User: The target is the omega subunit of bacterial DNA-directed RNA polymerase: MRDDYIREALNTIQDPNVLINVVSRRVKQLRRGNRPLVESLEKLAPEDVALREIIDGKISYDAGEN

The starting binder is an antibody Fv: VH: EVQLVQSGAEVKKPGSSVKVSCKASGGSSNLLILSWVRQAPGQGLEWMGVIISLFRTADYAQKFQGRVTITADESTSTAYMELSSLRSEDTAVYYCAREEFLDNVYVLSYWGQGTLVTVSS VL: NFMLTQPHSVSESPGKTVTISCTRSSGSISSSYVQWYQQRPGSAPTTVIYRNNKRRSGVPDRFSGSIDSSSNSASLTISGLKTEDEADYYCQSNELNSFIRVFGGGTKLTVL

In silico complex, binder last:
Amino acid sequence: MRDDYIREALNTIQDPNVLINVVSRRVKQLRRGNRPLVESLEKLAPEDVALREIIDGKISYDAGEN
Amino acid sequence: EVQLVQSGAEVKKPGSSVKVSCKASGGSSNLLILSWVRQAPGQGLEWMGVIISLFRTADYAQKFQGRVTITADESTSTAYMELSSLRSEDTAVYYCAREEFLDNVYVLSYWGQGTLVTVSS
Amino acid sequence: NFMLTQPHSVSESPGKTVTISCTRSSGSISSSYVQWYQQRPGSAPTTVIYRNNKRRSGVPDRFSGSIDSSSNSASLTISGLKTEDEADYYCQSNELNSFIRVFGGGTKLTVL
């Protein structure tokens, strides 16, 4: 898990509770074989792929307030 | 369907440490967000900290910072809370609670049975 | 950092209505959602209200929750009180943009 990715993703999703839920849902999709929406020369763990996708604005989320 | 089973009661001397376990079973075997909450006799609930297993991170209430360590072993679906430098005021029932995401909020929905830790000389 | 202050105890007769308050010491009560937990003697807490005013599955509709920005507080209201409602009740909220959970001091409800 990349701490720098977590910090950078928190600039986009300021509530860490929302961030955890978004990453968890996306990791499940990636483990089922869904295509990553980011390119990397590194082989990233699914958690880091999801964080990179959030940072790059590739996935949408619902913050849940009403 | 989700069950949290904690380790048994312990009697400890001041200055020692205690490590309480919490095993998750049933349904999905994940420890995504699991909090530890204690309750001294006749007192209210006191949140101690949380582990976010997906991020392998823990966060603690200021009061316990430096004395508590919360860890998890995903392979056994078991979380641990260790409290060091025990004092008599640490006598309490210690609960683990798994958080559930309901309508875009995390709620402490599933609780273990509690573990009584008695600190006496 | 903030505190949630609850009355130490409340009591009311069967069939009546009781309201348990939960006042936030700093920052807005509206900045994070409020949950309510019920704890009967010798048992772990259970959820009755989450997200300010939503009932957990299986909770009777005589339990309701609300927030009030003007008094910076949350309330749990129990109408048609029954003896089985006798328990300790805790409000809970989060520090803004944080994993930190904050519990109120708890309220002992006695049904006379």
């Amino acid at each position: 898990m990349r701490d720098d990715y977590i910090r950078e993703a928190l600039n986009t999703i300021q509530d860490p509770n929302v961030l955890i839920n978004v990453v968890s849902r996306r990791v499940k999709q990636l483990r089922r074989g869904n295509r990553p929406l980011v390119e990397s020369l590194e082989k990233l763990a699914p958690e880091d792929v999801a964080l990179r996708e959030i940072i790059d604005g590739k996935i949408s989320y619902d913050a849940g307030e009403n | 369907e989700v069950q949290l089973v904690q380790s048994g009661a312990e009697v400890k001397k001041p200055g020692s440490s205690v490590k309480v376990s919490c095993k998750a079973s049933g349904g999905s075997s994940n420890l995504l967000i699991l909090s530890w909450v204690r309750q001294a006799p006749g007192q209210g609930l006191e949140w101690m900290g949380v582990i976010i297993s997906l991020f392998r991170t823990a966060d603690y209430a200021q009061k316990f910072q430096g004395r508590v360590t919360i860890t998890a072993d995903e392979s056994t679906s078991t979380a641990y809370m260790e409290l060091s430098s025990l004092r008599s005021e640490d006598t309490a029932v210690y609960y683990c609670a798994r958080e559930e995401f309901l309508d875009n909020v995390y709620v402490l929905s599933y609780w273990g049975q509690g573990t009584l830790v008695t600190v006496s000389s | 950092n903030f505190m949630l202050t609850q009355p130490h105890s409340v009591s009311e007769s069967p069939g009546k209505t009781v309201t348990i308050s939960c006042t936030r010491s700093s920052g807005s009560i509206s900045s994070s959602y409020v949950q309510w937990y019920q704890q009967r003697p010798g048992s772990a807490p259970t959820t009755v209200i989450y997200r300010n005013n939503k009932r957990r599955s299986g909770v009777p509709d005589r339990f309701s929750g609300s927030i009030d920005s003007s008094s910076n507080s949350a309330s749990l209201t129990i109408s048609g009180l029954k003896t089985e409602d006798e328990a300790d009740y805790y409000c809970q909220s989060n520090e803004l943009n944080s994993f930190i959970r904050v519990f109120g001091g708890g309220t002992k409800l006695t049904v006379l």

Where is its site?

Advisor: It sits mainly on the target's helical stretch from P16 to S24, and reaches the tail at G64 and E65. All structures and outcomes here are computational estimates, not measurements. Numbering is sequential along each chain. Binder residues are marked heavy or light, and unmarked ones are the target's. Each round modifies the incumbent, the best design so far.

User: Does heavy F101T + light R101H retain less affinity than the start?

Advisor: Yes, it is predicted to retain less. Heavy F101 in CDR-H3 rests against N21, and light R101 in CDR-L3 hydrogen-bonds to N17. Shorter side chains may fall short of both, but the variant cannot be placed reliably.

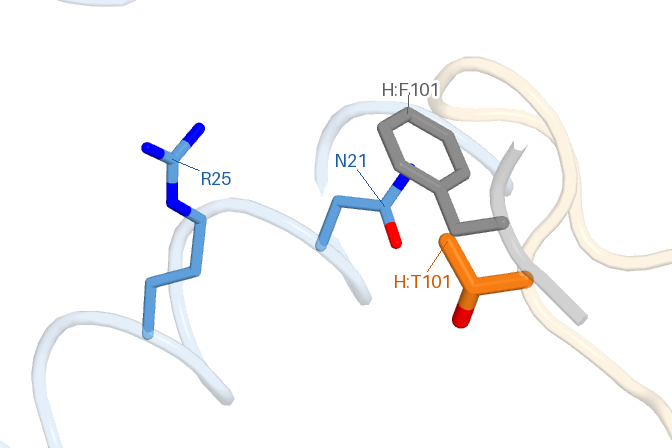
Heavy F101T near N21 and R25, with the old side chain gray, the new one orange and target residues blue. Dashes in these pictures mark polar contacts in a single prediction; the text counts only contacts that most of the models share.

User: Characterise the effect of heavy D103E + light S98L.

Advisor: Very unfavourable: modelled binding suffers greatly. Heavy D103 has no stable contact, while light S98 hydrogen-bonds through its backbone to N17. Leucine might crowd that loop, though the new pose is uncertain.

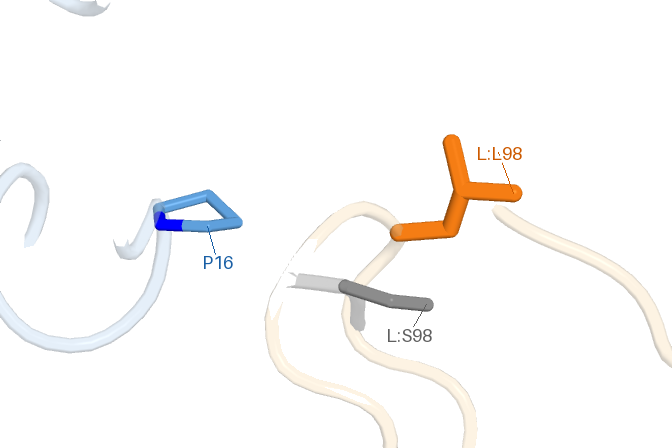
Light S98L near P16, overlaid on the earlier pose.

User: Is binding preserved, improved or reduced following heavy L31D + S109A?

Advisor: Improved, by prediction, making this the incumbent. Heavy L31 in CDR-H1 has no lasting contact, whereas aspartate grazes S24 and K28, polar neighbours that plausibly suit it. Heavy 109 stays off the target. Heavy F55 also gains L51, and heavy Y106 a backbone hydrogen bond to N17. Neither swap can take sole credit.

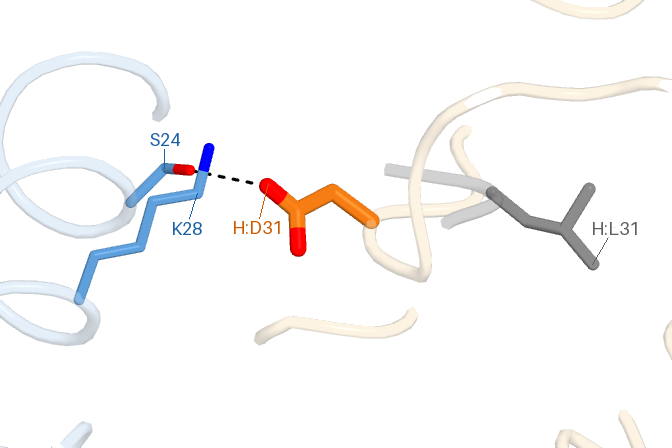
Heavy L31D near S24 and K28.

User: Is heavy F55L + light N97I expected to keep, gain or lose binding?

Advisor: Expected to lose it. Heavy F55 in CDR-H2 nestles among M1, I6, L19, I20, V23 and L51. Leucine reaches only V23, apparently underfilling this hydrophobic patch. Light I97 keeps the Q14 contacts but trades a hydrogen bond to L10's backbone for packing.

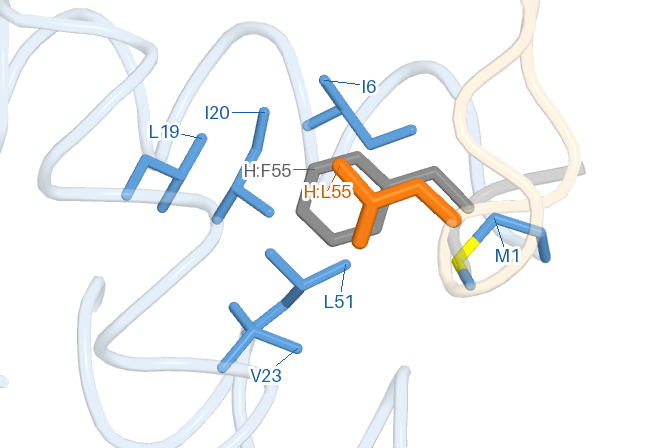
Heavy F55L with M1, I6, L19, I20, V23 and L51.

User: Does heavy F55Y + F101T retain less affinity than the incumbent?

Advisor: Yes, far less is predicted, with no dependable pose. Tyrosine may push a hydroxyl into the hydrophobic patch, while threonine removes the ring lying against N21.

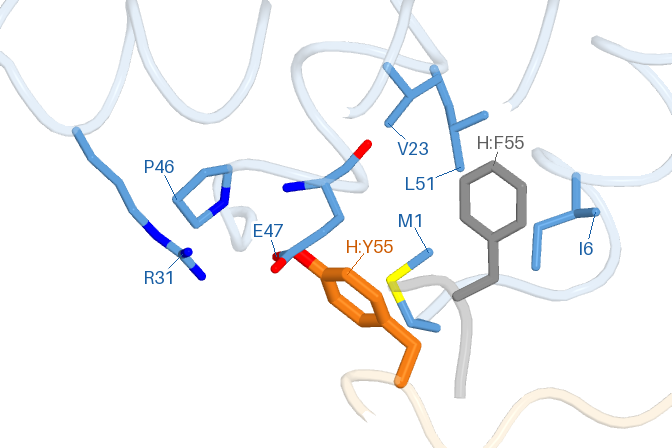
Heavy F55Y near M1, I6, V23 and L51, overlaid on the earlier pose.

User: What is the effect of heavy L54Y + D59E?

Advisor: Unfavourable: computed binding suffers. In CDR-H2, heavy L54 meets V23, S24 and E47; the bulkier tyrosine meets S24 and V27. Heavy 59 loses a faint touch on R7. The pose shifts, and gains such as a heavy D31 salt bridge with K28 seemingly fail to offset losses such as heavy F55's contact with L51.

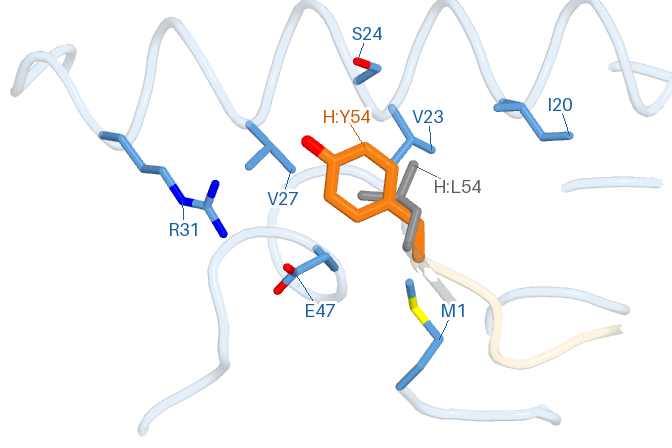
Heavy L54Y near V23, S24, V27 and E47.

User: Does heavy F101T + light S98M preserve, improve or reduce binding?

Advisor: It sharply reduces predicted binding. The ring against N21 goes again, and a long methionine replaces a serine that only skims L10 and P16 in the incumbent. Lost packing and crowding are both possible, but the pose is unresolved.

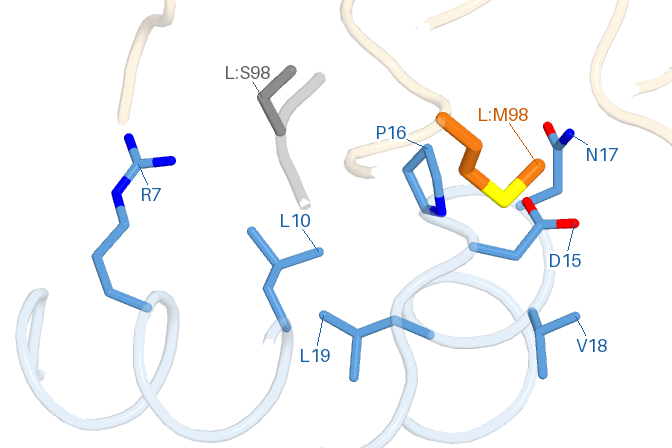
Light S98M near L10, P16 and N17, overlaid on the earlier pose.

User: Should light N97D + R101Y keep, gain or lose binding?

Advisor: It is expected to lose a great deal. Light N97 hydrogen-bonds to the backbones of L10 and Q14, and light R101 brushes P16. Aspartate's side chain cannot donate a hydrogen bond, which may matter at L10, though no trustworthy pose confirms it.

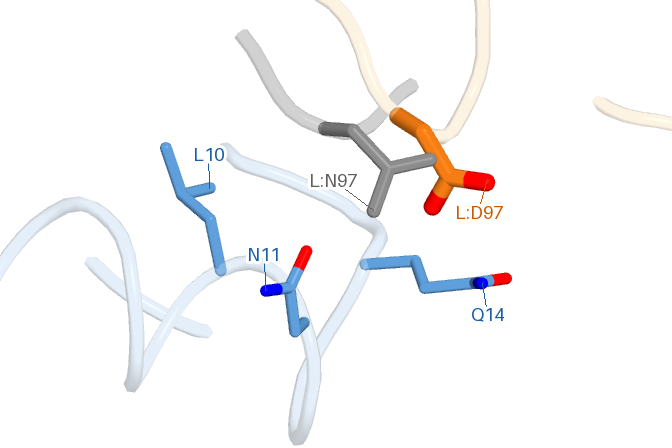
Light N97D near L10, N11 and Q14, overlaid on the earlier pose.

User: Does heavy D31L + N104H retain less affinity?

Advisor: No, predicted affinity is about the same, so the incumbent stays. Heavy 31 gives up its slight contacts with S24 and K28. Heavy 104, previously grazing N17, now hydrogen-bonds to D62 and lies against G64 in a shifted pose. Gains and losses may cancel.

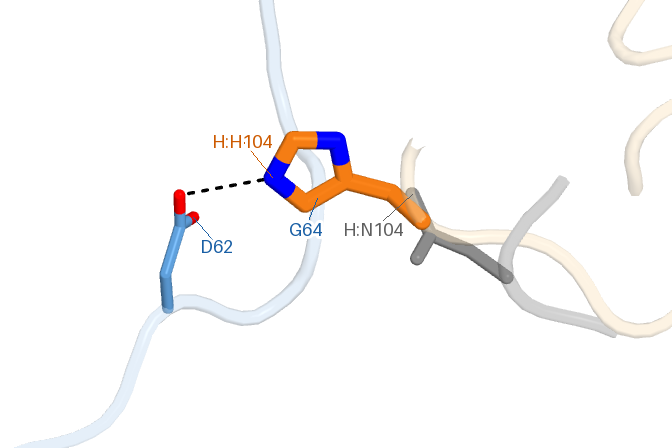
Heavy N104H near D62 and G64.

User: Characterise heavy D31F + light S98R.

Advisor: Unfavourable: modelled binding suffers. Phenylalanine removes the negative charge near K28, and arginine adds bulk near L10 and P16. Either could hurt, but the new contacts are uncertain.

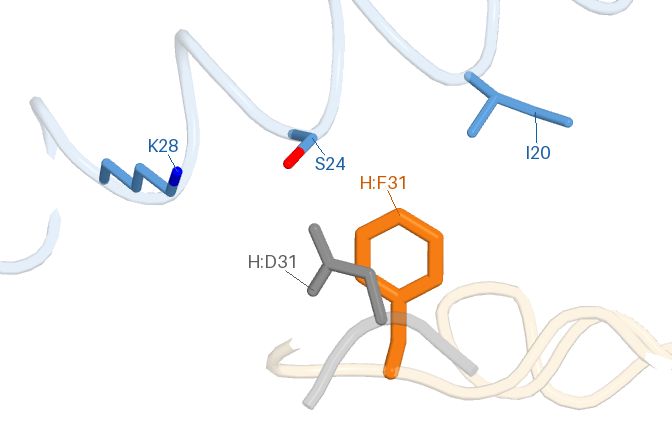
Heavy D31F near I20, S24 and K28.

User: Is binding preserved, improved or reduced with heavy F55V + light F99E?

Advisor: Greatly reduced, by prediction, with no reliable pose. Heavy F55 fills the hydrophobic patch, and light F99 covers I6, L10, P16 and I20. A small valine and a charged glutamate probably suit these greasy surfaces poorly.

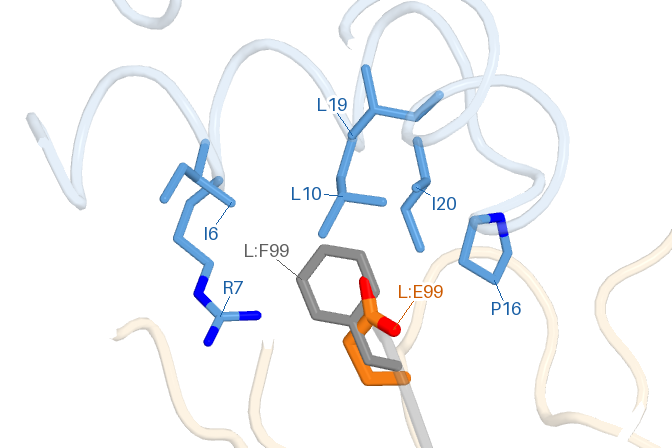
Light F99E near I6, L10, P16 and I20, overlaid on the earlier pose.

User: Is heavy Y106L + light R101K likely to keep, gain or lose binding?

Advisor: It is predicted to keep it, and the incumbent stands. Leucine retains tyrosine's packing and backbone hydrogen bond at N17, suggesting the ring is dispensable. It loses I20, which heavy F101 picks up. Light 101 loses only a glancing contact with P16.

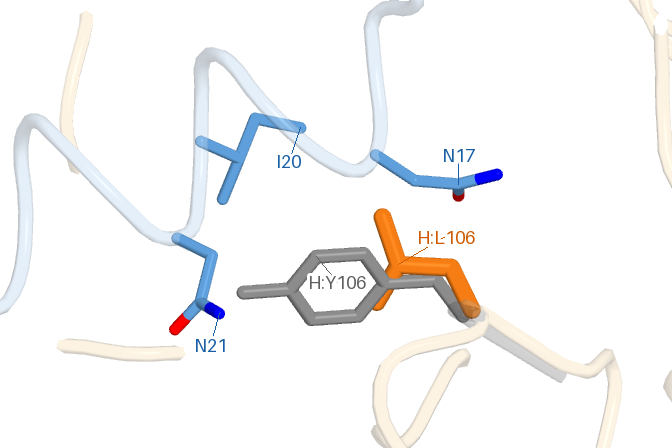
Heavy Y106L near N17, I20 and N21.

User: Does light L96H + R101L retain less affinity?

Advisor: Yes, computed affinity is far lower. Light L96 lies against Q14 and D15, with light R101 just reaching P16. Changing the polarity of both may unsettle CDR-L3, but no firm pose shows how.

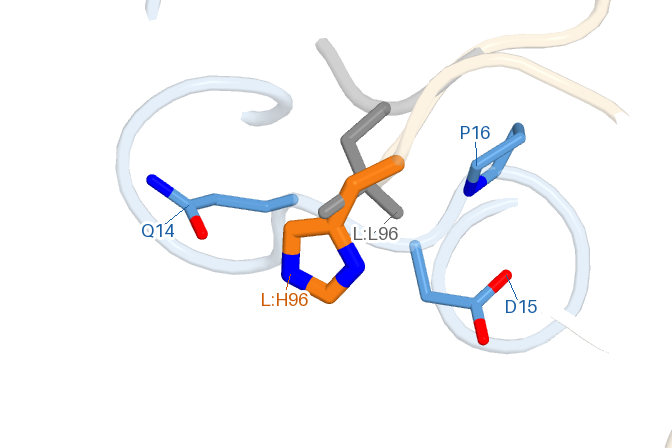
Light L96H near Q14, D15 and P16, overlaid on the earlier pose.

User: How does heavy D31I + L102P affect binding?

Advisor: Very unfavourably: predicted binding drops steeply, and placement is uncertain. Isoleucine removes the charge near K28. Heavy L102 has no stable contact, but proline restricts the backbone and could distort CDR-H3.

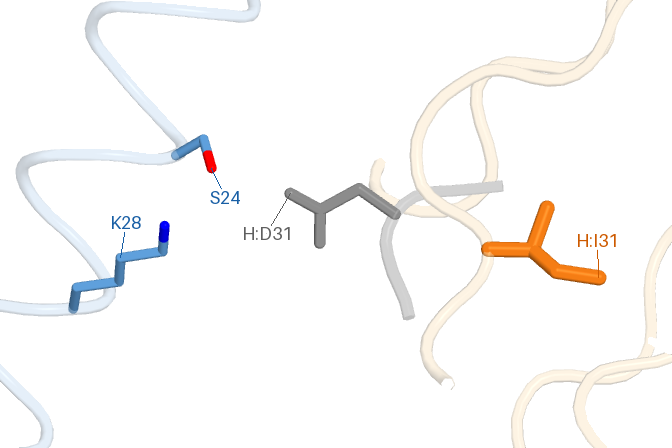
Heavy D31I near S24 and K28.

User: Is binding preserved, improved or reduced following heavy I33T + light E95S?

Advisor: Reduced, in the prediction. Heavy I33 presses on I20, which the more polar threonine hardly reaches. Light 95 goes from brushing P16 to a backbone hydrogen bond with N17, and light R101 also bonds there. However, heavy Y106 loses its bond to N17 and light N97 its bond to L10, so the losses may dominate.

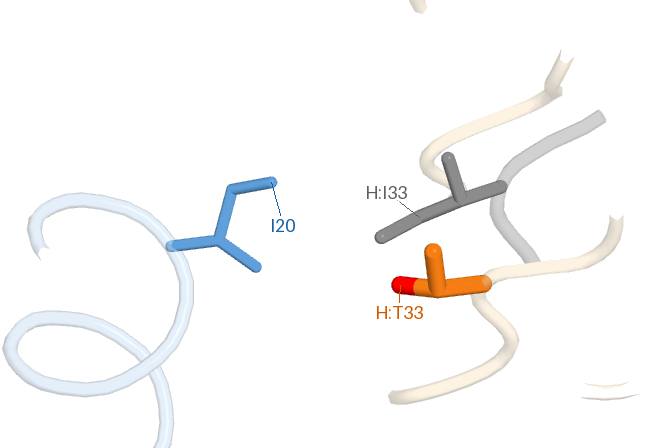
Heavy I33T near I20.

User: Should light R56P + F99I keep, gain or lose binding?

Advisor: It is expected to gain, and becomes the incumbent. Light 56 in CDR-L2 stays off the target, while light 99 keeps P16 but releases I6, L10 and I20. Rearrangement may compensate: heavy D31 forms a salt bridge with K28, heavy Y106 meets N21, and light S98 replaces heavy Y106 in backbone bonding to N17.

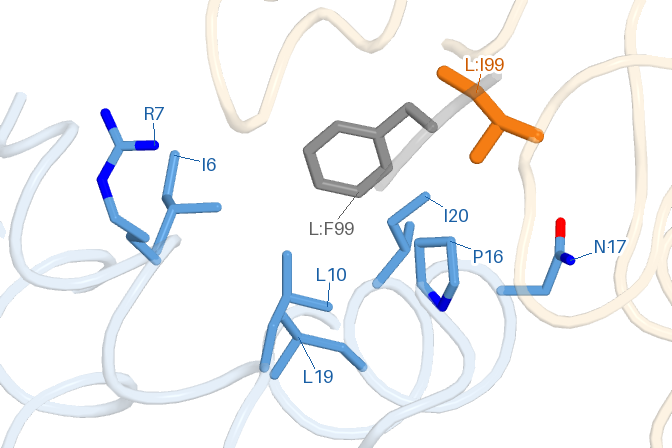
Light F99I near I6, L10, P16 and I20.

User: Does light N97H + S98Y retain less affinity than this incumbent?

Advisor: Yes, far less is predicted. Light N97 rests on Q14, and light S98's backbone bonds to N17. Two rings may overcrowd this turn, though their placement is unreliable.

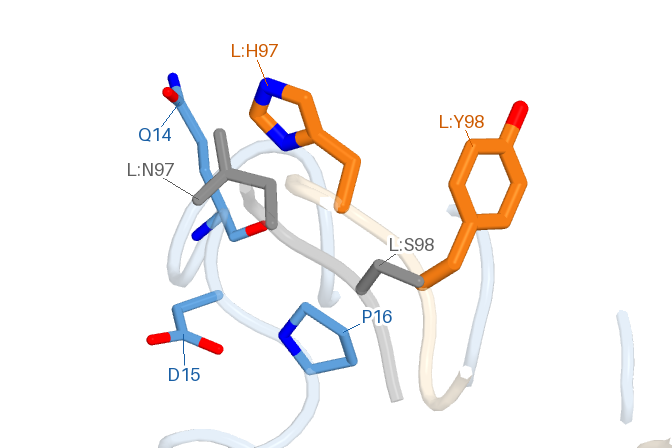
Light N97H + S98Y near Q14, D15 and P16.

User: Characterise the effect of heavy L32F + I33V.

Advisor: Favourable: modelled binding improves, and both swaps are kept. Before and after, heavy 32 has no stable contact and heavy 33 only grazes I20. The K28 salt bridge disappears, as do heavy F55's contact with L51 and heavy Y106's with N21. The contacts do not explain this gain.

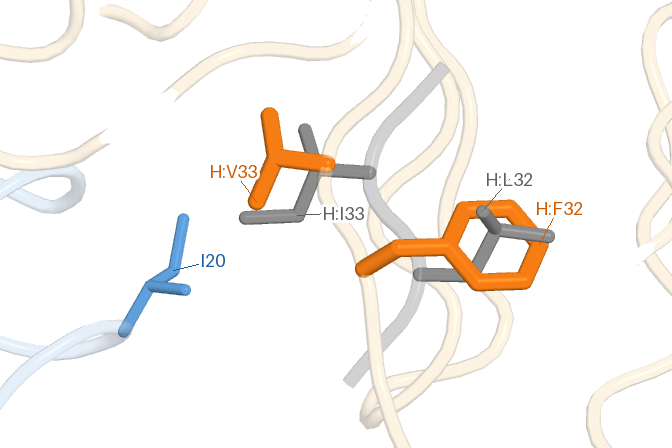
Heavy L32F + I33V with I20.

User: Which design is best overall?

Advisor: The one carrying heavy L31D + L32F + I33V + S109A and light R56P + F99I. It has a confidently modelled interface and is predicted to bind far better than the start.

Its sequence is: VH: EVQLVQSGAEVKKPGSSVKVSCKASGGSSNDFVLSWVRQAPGQGLEWMGVIISLFRTADYAQKFQGRVTITADESTSTAYMELSSLRSEDTAVYYCAREEFLDNVYVLAYWGQGTLVTVSS VL: NFMLTQPHSVSESPGKTVTISCTRSSGSISSSYVQWYQQRPGSAPTTVIYRNNKRPSGVPDRFSGSIDSSSNSASLTISGLKTEDEADYYCQSNELNSIIRVFGGGTKLTVL

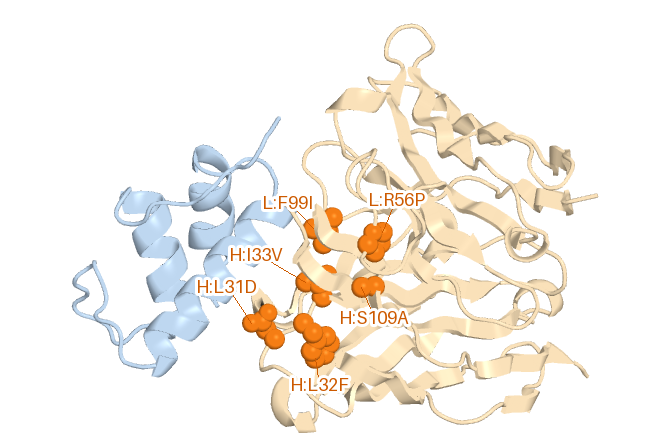
The final complex, with the target pale blue, the binder pale orange and side chains changed from the start as orange spheres.

User: What does this target want from a binder?

Advisor: The predictions favour hydrophobic side chains along the helix: heavy F55 among M1, I6, L19, I20 and V23, heavy I52 on I20, heavy L54 on V23 and S24, and heavy F101 on N21. Isoleucine suffices at light 99, valine at heavy 33 and apparently leucine at heavy 106.

Around that core they favour polar contacts. Light N97 sits on Q14, light S98 and R101 bond to N17, and heavy D31 bonds to S24. Heavy N104, light Y33 and light R51 hold the tail from A63 to E65.

Because the swaps come in pairs, individual preferences are inferences. Still, the predictions favour keeping phenylalanine at heavy 55, and avoiding threonine at heavy 101 and bulky side chains at light 98.